# Mutating a minibinder against an Enterococcus PTS subunit IIA

Target, PTS glucitol/sorbitol transporter subunit IIA from Enterococcus: MIEAKIIEIGNAAYQPEDNMLILFGPKATAGLKPYAIIQEIPDRYGISLKEGDSLVLGEQTYTIEHVGRLAAKNLQEIAHTVLLFAPVPGEVNIPNGIYLFPYALPQLKAGDQIIYPGGVNHGA

Starting 64-residue minibinder: LPLKDRWKKLKTFRGKKTEMAAVKAAATFIGENWKPGYEPYAEIEFDKKTKTWNATAYLAKELN

Predicted complex (target, then binder):
Amino acid sequence: MIEAKIIEIGNAAYQPEDNMLILFGPKATAGLKPYAIIQEIPDRYGISLKEGDSLVLGEQTYTIEHVGRLAAKNLQEIAHTVLLFAPVPGEVNIPNGIYLFPYALPQLKAGDQIIYPGGVNHGA
Amino acid sequence: LPLKDRWKKLKTFRGKKTEMAAVKAAATFIGENWKPGYEPYAEIEFDKKTKTWNATAYLAKELN
């Protein structure tokens, strides 16, 4: 498992009508930070993602229903992904996204933990 | 060079019905087009005439 820490949550990161959260690393510029959850992932290159894996957001566990083809690379390189708390659409067009079940946004705060799948036990 | 002078405009997304729809377009585009040595940036604005949201995505070469 790969642990991340939420450093900051932008004041516009939660939108009542959207079922998504946008995550970025600490190098995100001021223009992006208001809309994002800023995370720090020391061992980010150990992240690997597949359908059926668990993703822990704070105290809530989610099951990955779909992984966009760029999701792992964006997390590994710049700690960036788009989390979608909605059913996988018939036409998926968010290549860096991760679709999660249950379909409800978590309530997160700075200091909360995110746990990604990965490490020695996941890829071997 | 100052950080602002090193930002390269990549694409503008127009006519989004919500602020987060514009942000989503920019964030998705940044994830698709990000390259090592660059930091992503986006500007989000509301167009009062059309009552829609626009997003412009940039990359900036990292200082160091």

The site combined a hydrophobic patch on the target's strands (M20, I22, F24, V82) with nearby helix residues (Y35, L70, N74, E77, I78) and loops, including K27 to L32 and I94 to N96. The binder met it mainly with its first helix and second strand. All structures and binding effects here are model predictions, and experiments might show otherwise.

Each candidate was built on the baseline, the best design up to that point, and compared with it.

## The helix end and the strand edge

The first candidate, G31->F, was predicted to associate less readily than the baseline. Binder G31, late in the helix, had made a backbone hydrogen bond to target N74. With phenylalanine there was no reliable pose to inspect, though a ring may simply not fit where glycine let the backbone come close.

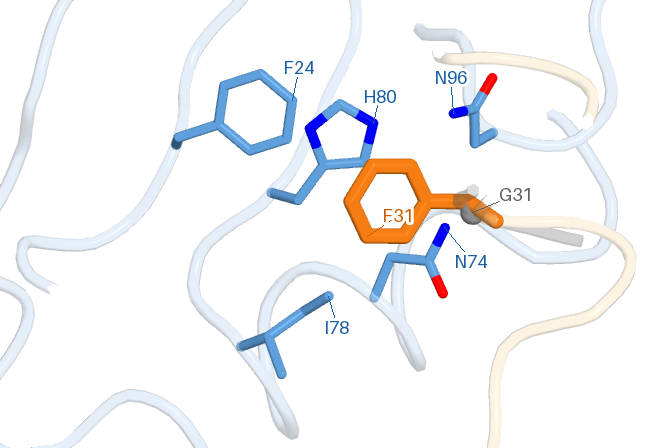
G31->F near target N74, I78 and H80, with the old side chain in gray, the new one in orange and target residues in blue. Throughout, dashed lines are the polar contacts of just the one model drawn; some don't hold up in repeat predictions, and the text doesn't count them.

The takeaway for E39->V was that predicted binding held steady. On the binder's second strand, glutamate had only grazed target K27, and valine grazed K27 and T29. The charge apparently contributed little, and E39 stayed.

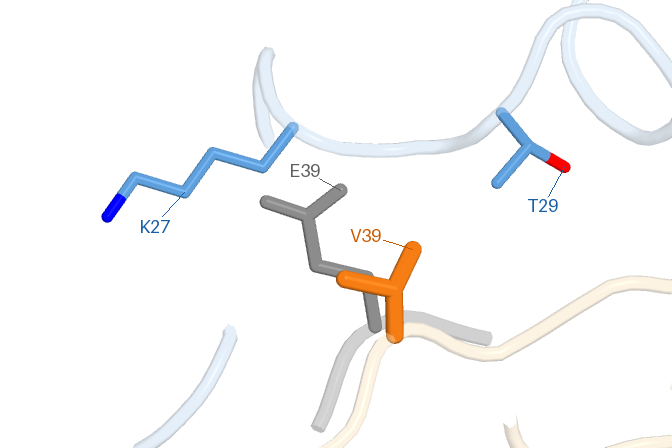
E39->V beside target K27 and T29.

## The helix face

The K24->L candidate showed greatly improved binding in the model. The binder's lysine had packed against target M20 and I94. Leucine kept both and reached V82, while binder A27 gained contact with target F24. A branched hydrocarbon probably suited this greasy patch better than a side chain ending in a charge. This became the baseline.

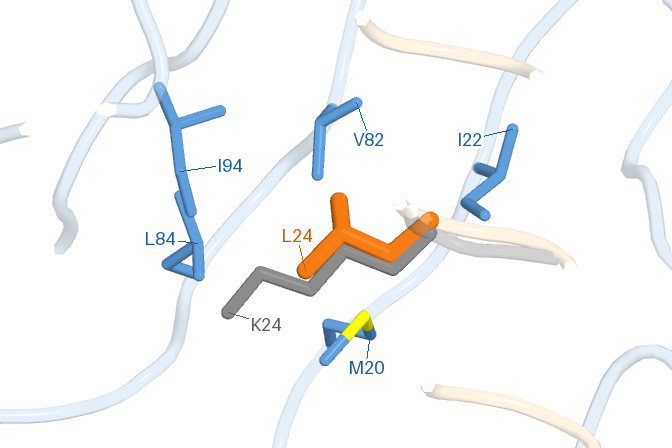
K24->L among target M20, I22, V82 and I94.

All told, A27->W was predicted to bind more weakly. Binder A27 had rested on target I22 and F24, with backbone hydrogen bonds to H80 and N96. Tryptophan added packing on target L32, A36 and H80, but the N96 bond disappeared, and binder V23 and I30 lost target I22 and F24, respectively. The large ring seemed to gain contacts at its neighbors' expense, and it was dropped.

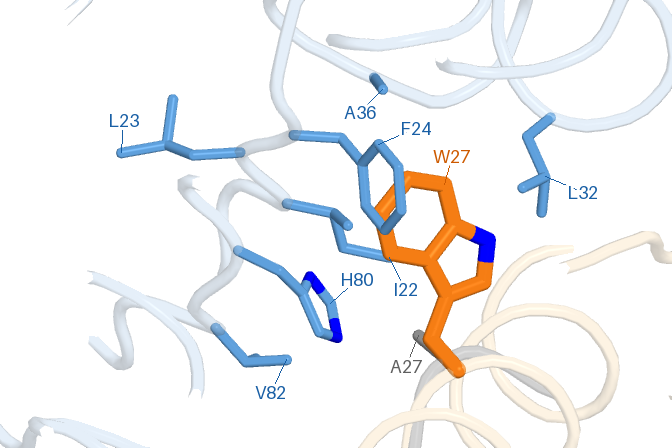
A27->W with target I22, F24, L32, A36 and H80.

With G31->T, the binder was expected to associate less readily. Threonine packed against target N74 in place of the backbone hydrogen bond. A turn away, binder A27 lost target I22 and its bonds to H80 and N96, suggesting that even a modest side chain shifted the helix. Glycine stayed.

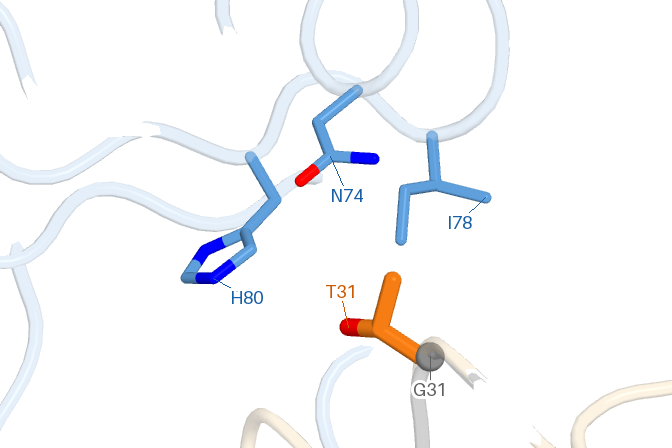
G31->T near target N74, I78 and H80, with the old binder overlaid on the new pose.

For E19->Q with I30->E, the computed result was that binding deteriorated. Binder Q19 preserved glutamate's hydrogen bond and packing with target Y35. Binder I30 had packed on target F24 and L32, whereas E30 only brushed L32, and binder A27 lost its bond to target N96. A carboxylate beside hydrophobic residues was the likelier cause, but the mutations were not separated. Neither was kept.

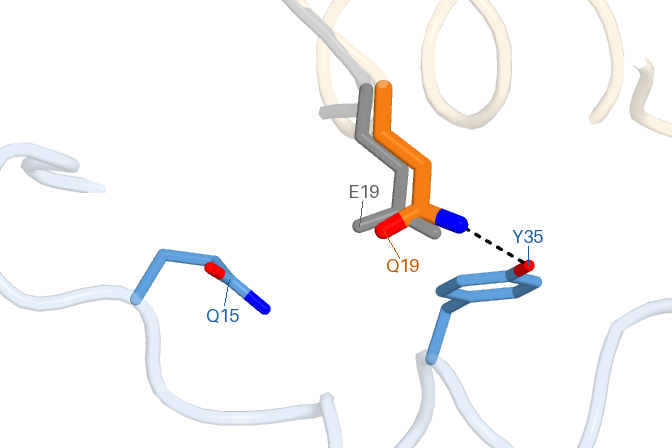
E19->Q beside target Q15 and Y35.

## Contacts along the strand and helix

The candidate combining E32->K and Y41->D showed improved predicted binding. Binder K32 packed on target L70 and P95, as glutamate had. On the strand, Y41 had merely packed on target T29, while D41 also hydrogen-bonded to T29 and to the backbone of target G31. A short carboxylate is well suited to accepting bonds from a loop, although the gain could not be assigned to either mutation alone. Both entered the baseline.

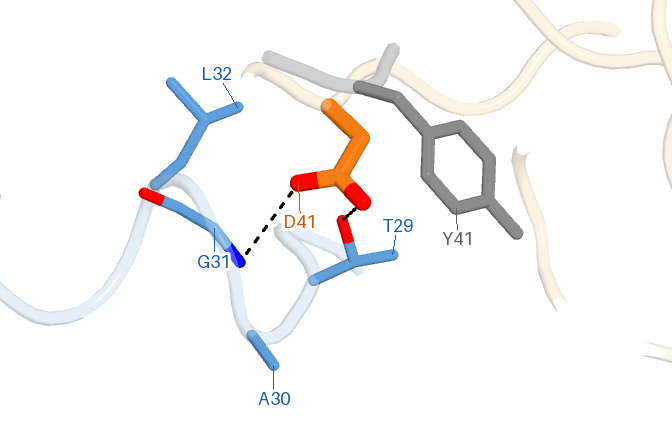
Y41->D against target T29, A30, G31 and L32.

Taken together, L24->M and E62->G bound far more weakly in the model. Binder M24 kept target M20 and I94 but lost V82. In a binder loop, E62 had been forming a salt bridge with target K27, and glycine made no lasting contact. Either loss could have mattered, and the baseline stood.

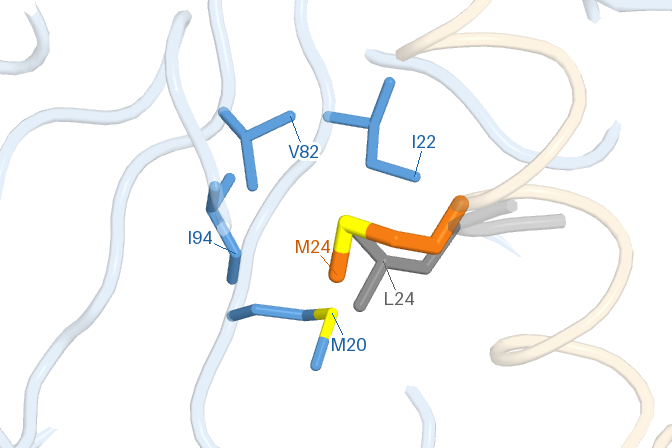
L24->M among target M20, I22, V82 and I94.

The T28->N and I44->F candidate was predicted to associate less readily. Binder T28 had packed on target P95, while asparagine only skimmed V82 and the N93 to N96 loop. Binder F44 rested on target Y35 as isoleucine had, and binder M20 lost contact with target M20. Looser helix packing may explain the decline, though the pairing left the cause open. Both were discarded.

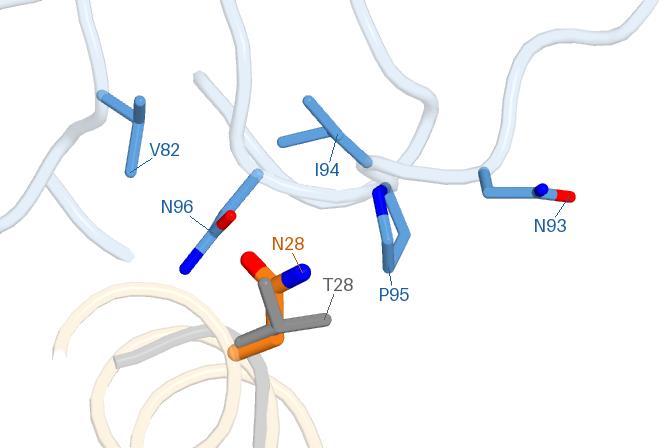
T28->N near target V82, N93, I94, P95 and N96.

## The middle of the helix

The takeaway for A27->L was that modelled binding deteriorated. Leucine kept target I22 and F24 and packed on H80, but lost the backbone bond to H80. As with tryptophan, binder V23 came off target I22 and binder I30 off F24, again suggesting crowding.

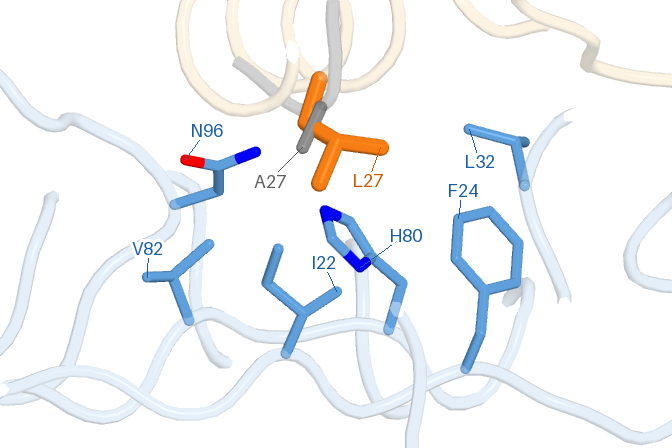
A27->L among target I22, F24, H80 and N96.

A27->T showed reduced binding in the prediction. Threonine packed on target F24 and H80 and retained the H80 backbone bond, but gave up I22 and the N96 bond. Aromatic, aliphatic and small polar replacements had all fallen short, so the space probably favored alanine's size. A27 remained.

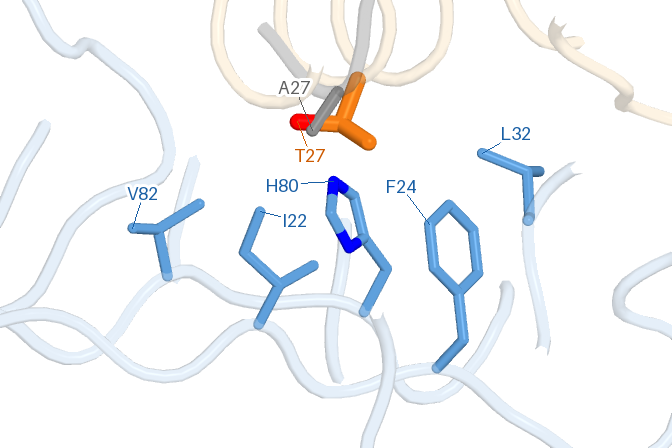
A27->T among target I22, F24 and H80.

## The strand and its surroundings

All told, D41->W with E62->M was predicted to bind more weakly. Neither new side chain held a contact with the target. The binder thus lost D41's bonds to target T29 and G31 along with E62's salt bridge to target K27. Hydrophobic bulk apparently could not replace these polar links, and neither mutation was kept.

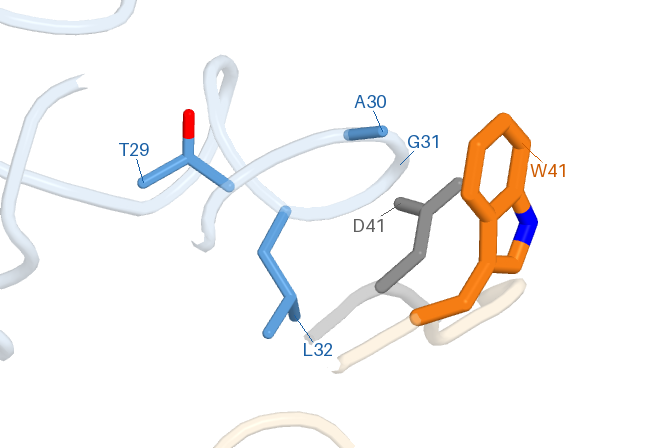
D41->W near target T29, A30, G31 and L32.

P40->L was computed to associate more readily than the baseline. Binder P40 had packed on target F24 and made a backbone hydrogen bond to T29, whereas leucine only grazed T29 in this model. The gains lay elsewhere: binder A26 and I44 reached target L32, and D41 bonded to the backbone of target A30. Replacing proline frees a backbone NH and may have let the strand settle differently. The mutation was carried forward.

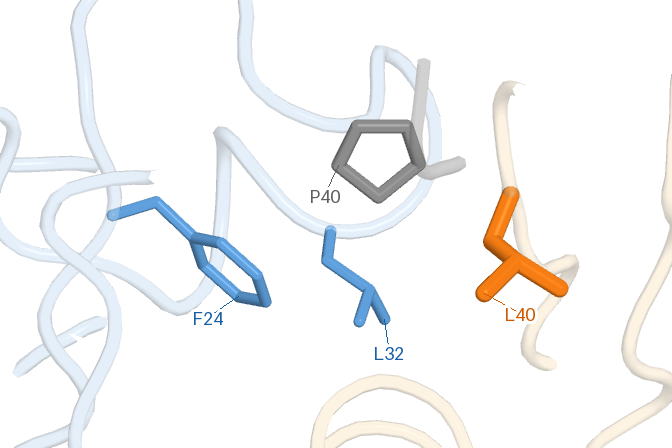
P40->L near target F24 and L32.

For W7->R with F29->M, the upshot was that predicted binding improved. Neither binder position, on the first strand and the helix respectively, steadily touched the target before or after. Binder L3 gained target T29, and T28 gained a hydrogen bond to target N96. Binder A27 picked up target F24 but lost I22 and its H80 bond, and A26 lost target L32. These mixed, indirect shifts did not explain the gain. The pair joined the baseline.

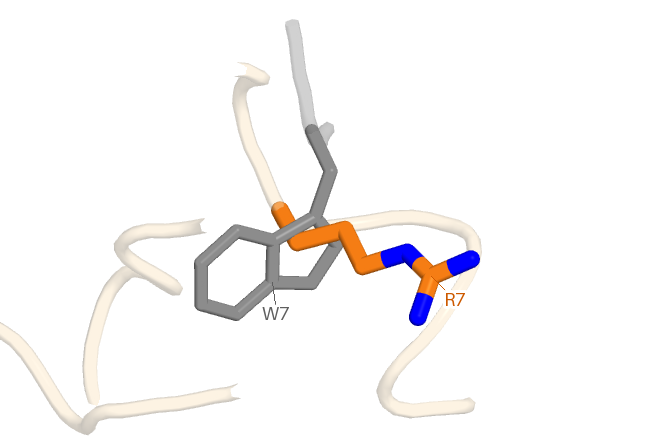
W7->R, with no target residue close enough to be drawn.

## The rim of the site

G31->Q showed reduced binding in the model. Glutamine hydrogen-bonded to target N74 and E77 and packed on N74 and I78. However, binder L24 lost target M20, and T28 lost its packing on target P95 and N96. As with threonine, adding a side chain here seemed to unseat other parts of the helix, so glycine was retained.

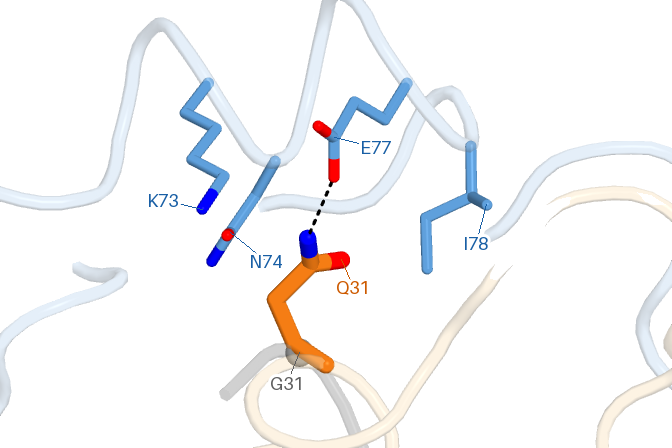
G31->Q near target N74, E77 and I78.

Overall, E39->L was predicted to bind no differently. Binder E39 by then packed on target T29, and leucine added K27 without evident benefit. Together with the valine result, this suggested a tolerant position. The baseline was unchanged.

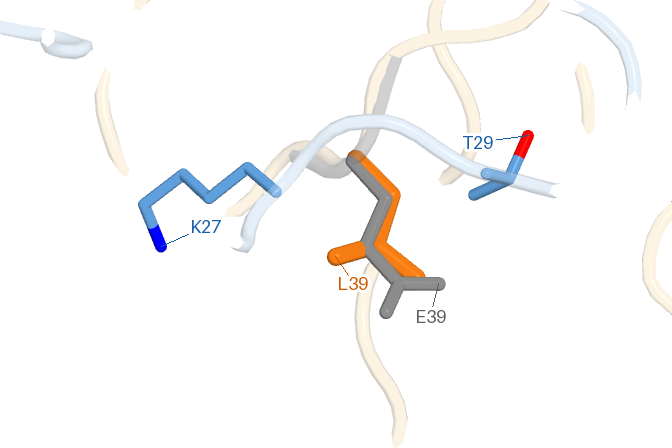
E39->L beside target K27 and T29.

The E62->Y candidate was expected to associate far less readily. Tyrosine lost the salt bridge to target K27 and found no stable contact of its own. Binder W34 also lost its packing on K27, L40 its backbone bond to K27, and E39 its packing on target T29. This single mutation suggested that the glutamate helped hold the target loop against the binder, consistent with both paired mutations that had removed it. E62 stayed.

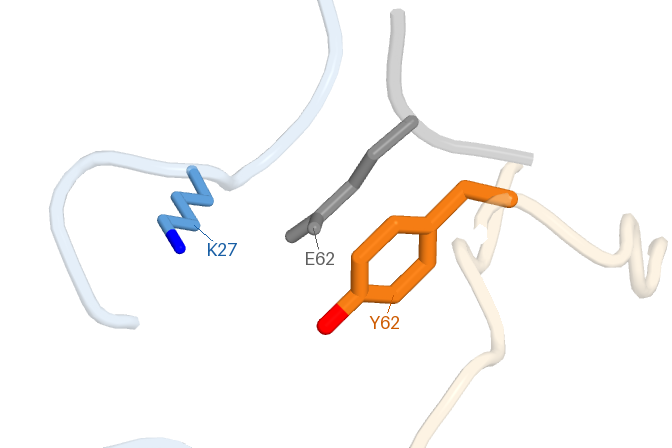
E62->Y near target K27.

## The whole interface

The best design carried W7->R, K24->L, F29->M, E32->K, P40->L and Y41->D, and was predicted to bind far better than the start, with a confidently modelled interface.

Final sequence: LPLKDRRKKLKTFRGKKTEMAAVLAAATMIGKNWKPGYELDAEIEFDKKTKTWNATAYLAKELN

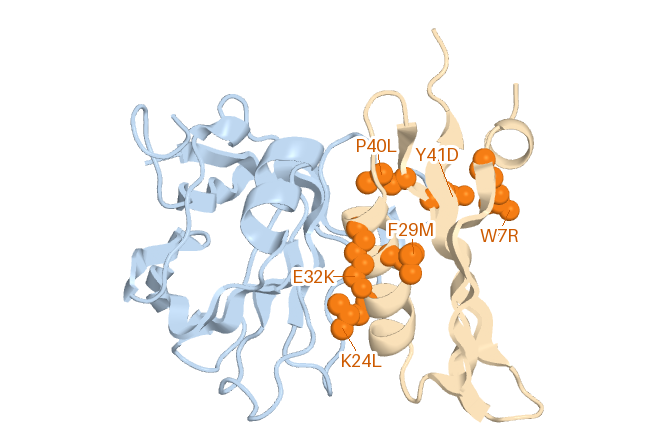
The final complex, with the target in pale blue, the binder in pale orange and the side chains that differ from the start as orange spheres.

The predictions favored a close-fitting, largely hydrophobic helix. Binder position 24 did best with leucine against target M20, V82 and I94. Binder M20 and V23 covered target I22 and Y35, with E19 and I44 also on Y35, while T28 met target P95 and N96. Positions 27 and 31 favored alanine and glycine, facing target F24 and N74.

Along the target's K27 to L32 loop, the predictions favored backbone pairing and acidic side chains. In the final model, binder L40 paired with the backbone of target K27 and T29 and packed on F24, A28 and I78. Binder D41 bonded to target T29 and G31, and E62 formed the salt bridge with K27. Position 39 tolerated both acidic and aliphatic residues.

The models argued most clearly against enlarging binder positions 27 or 31, even when that added contacts, and against a lysine at 24, proline at 40 or loss of the acid at 62. Paired mutations gave weaker grounds for avoiding a charge at 30 or tryptophan at 41.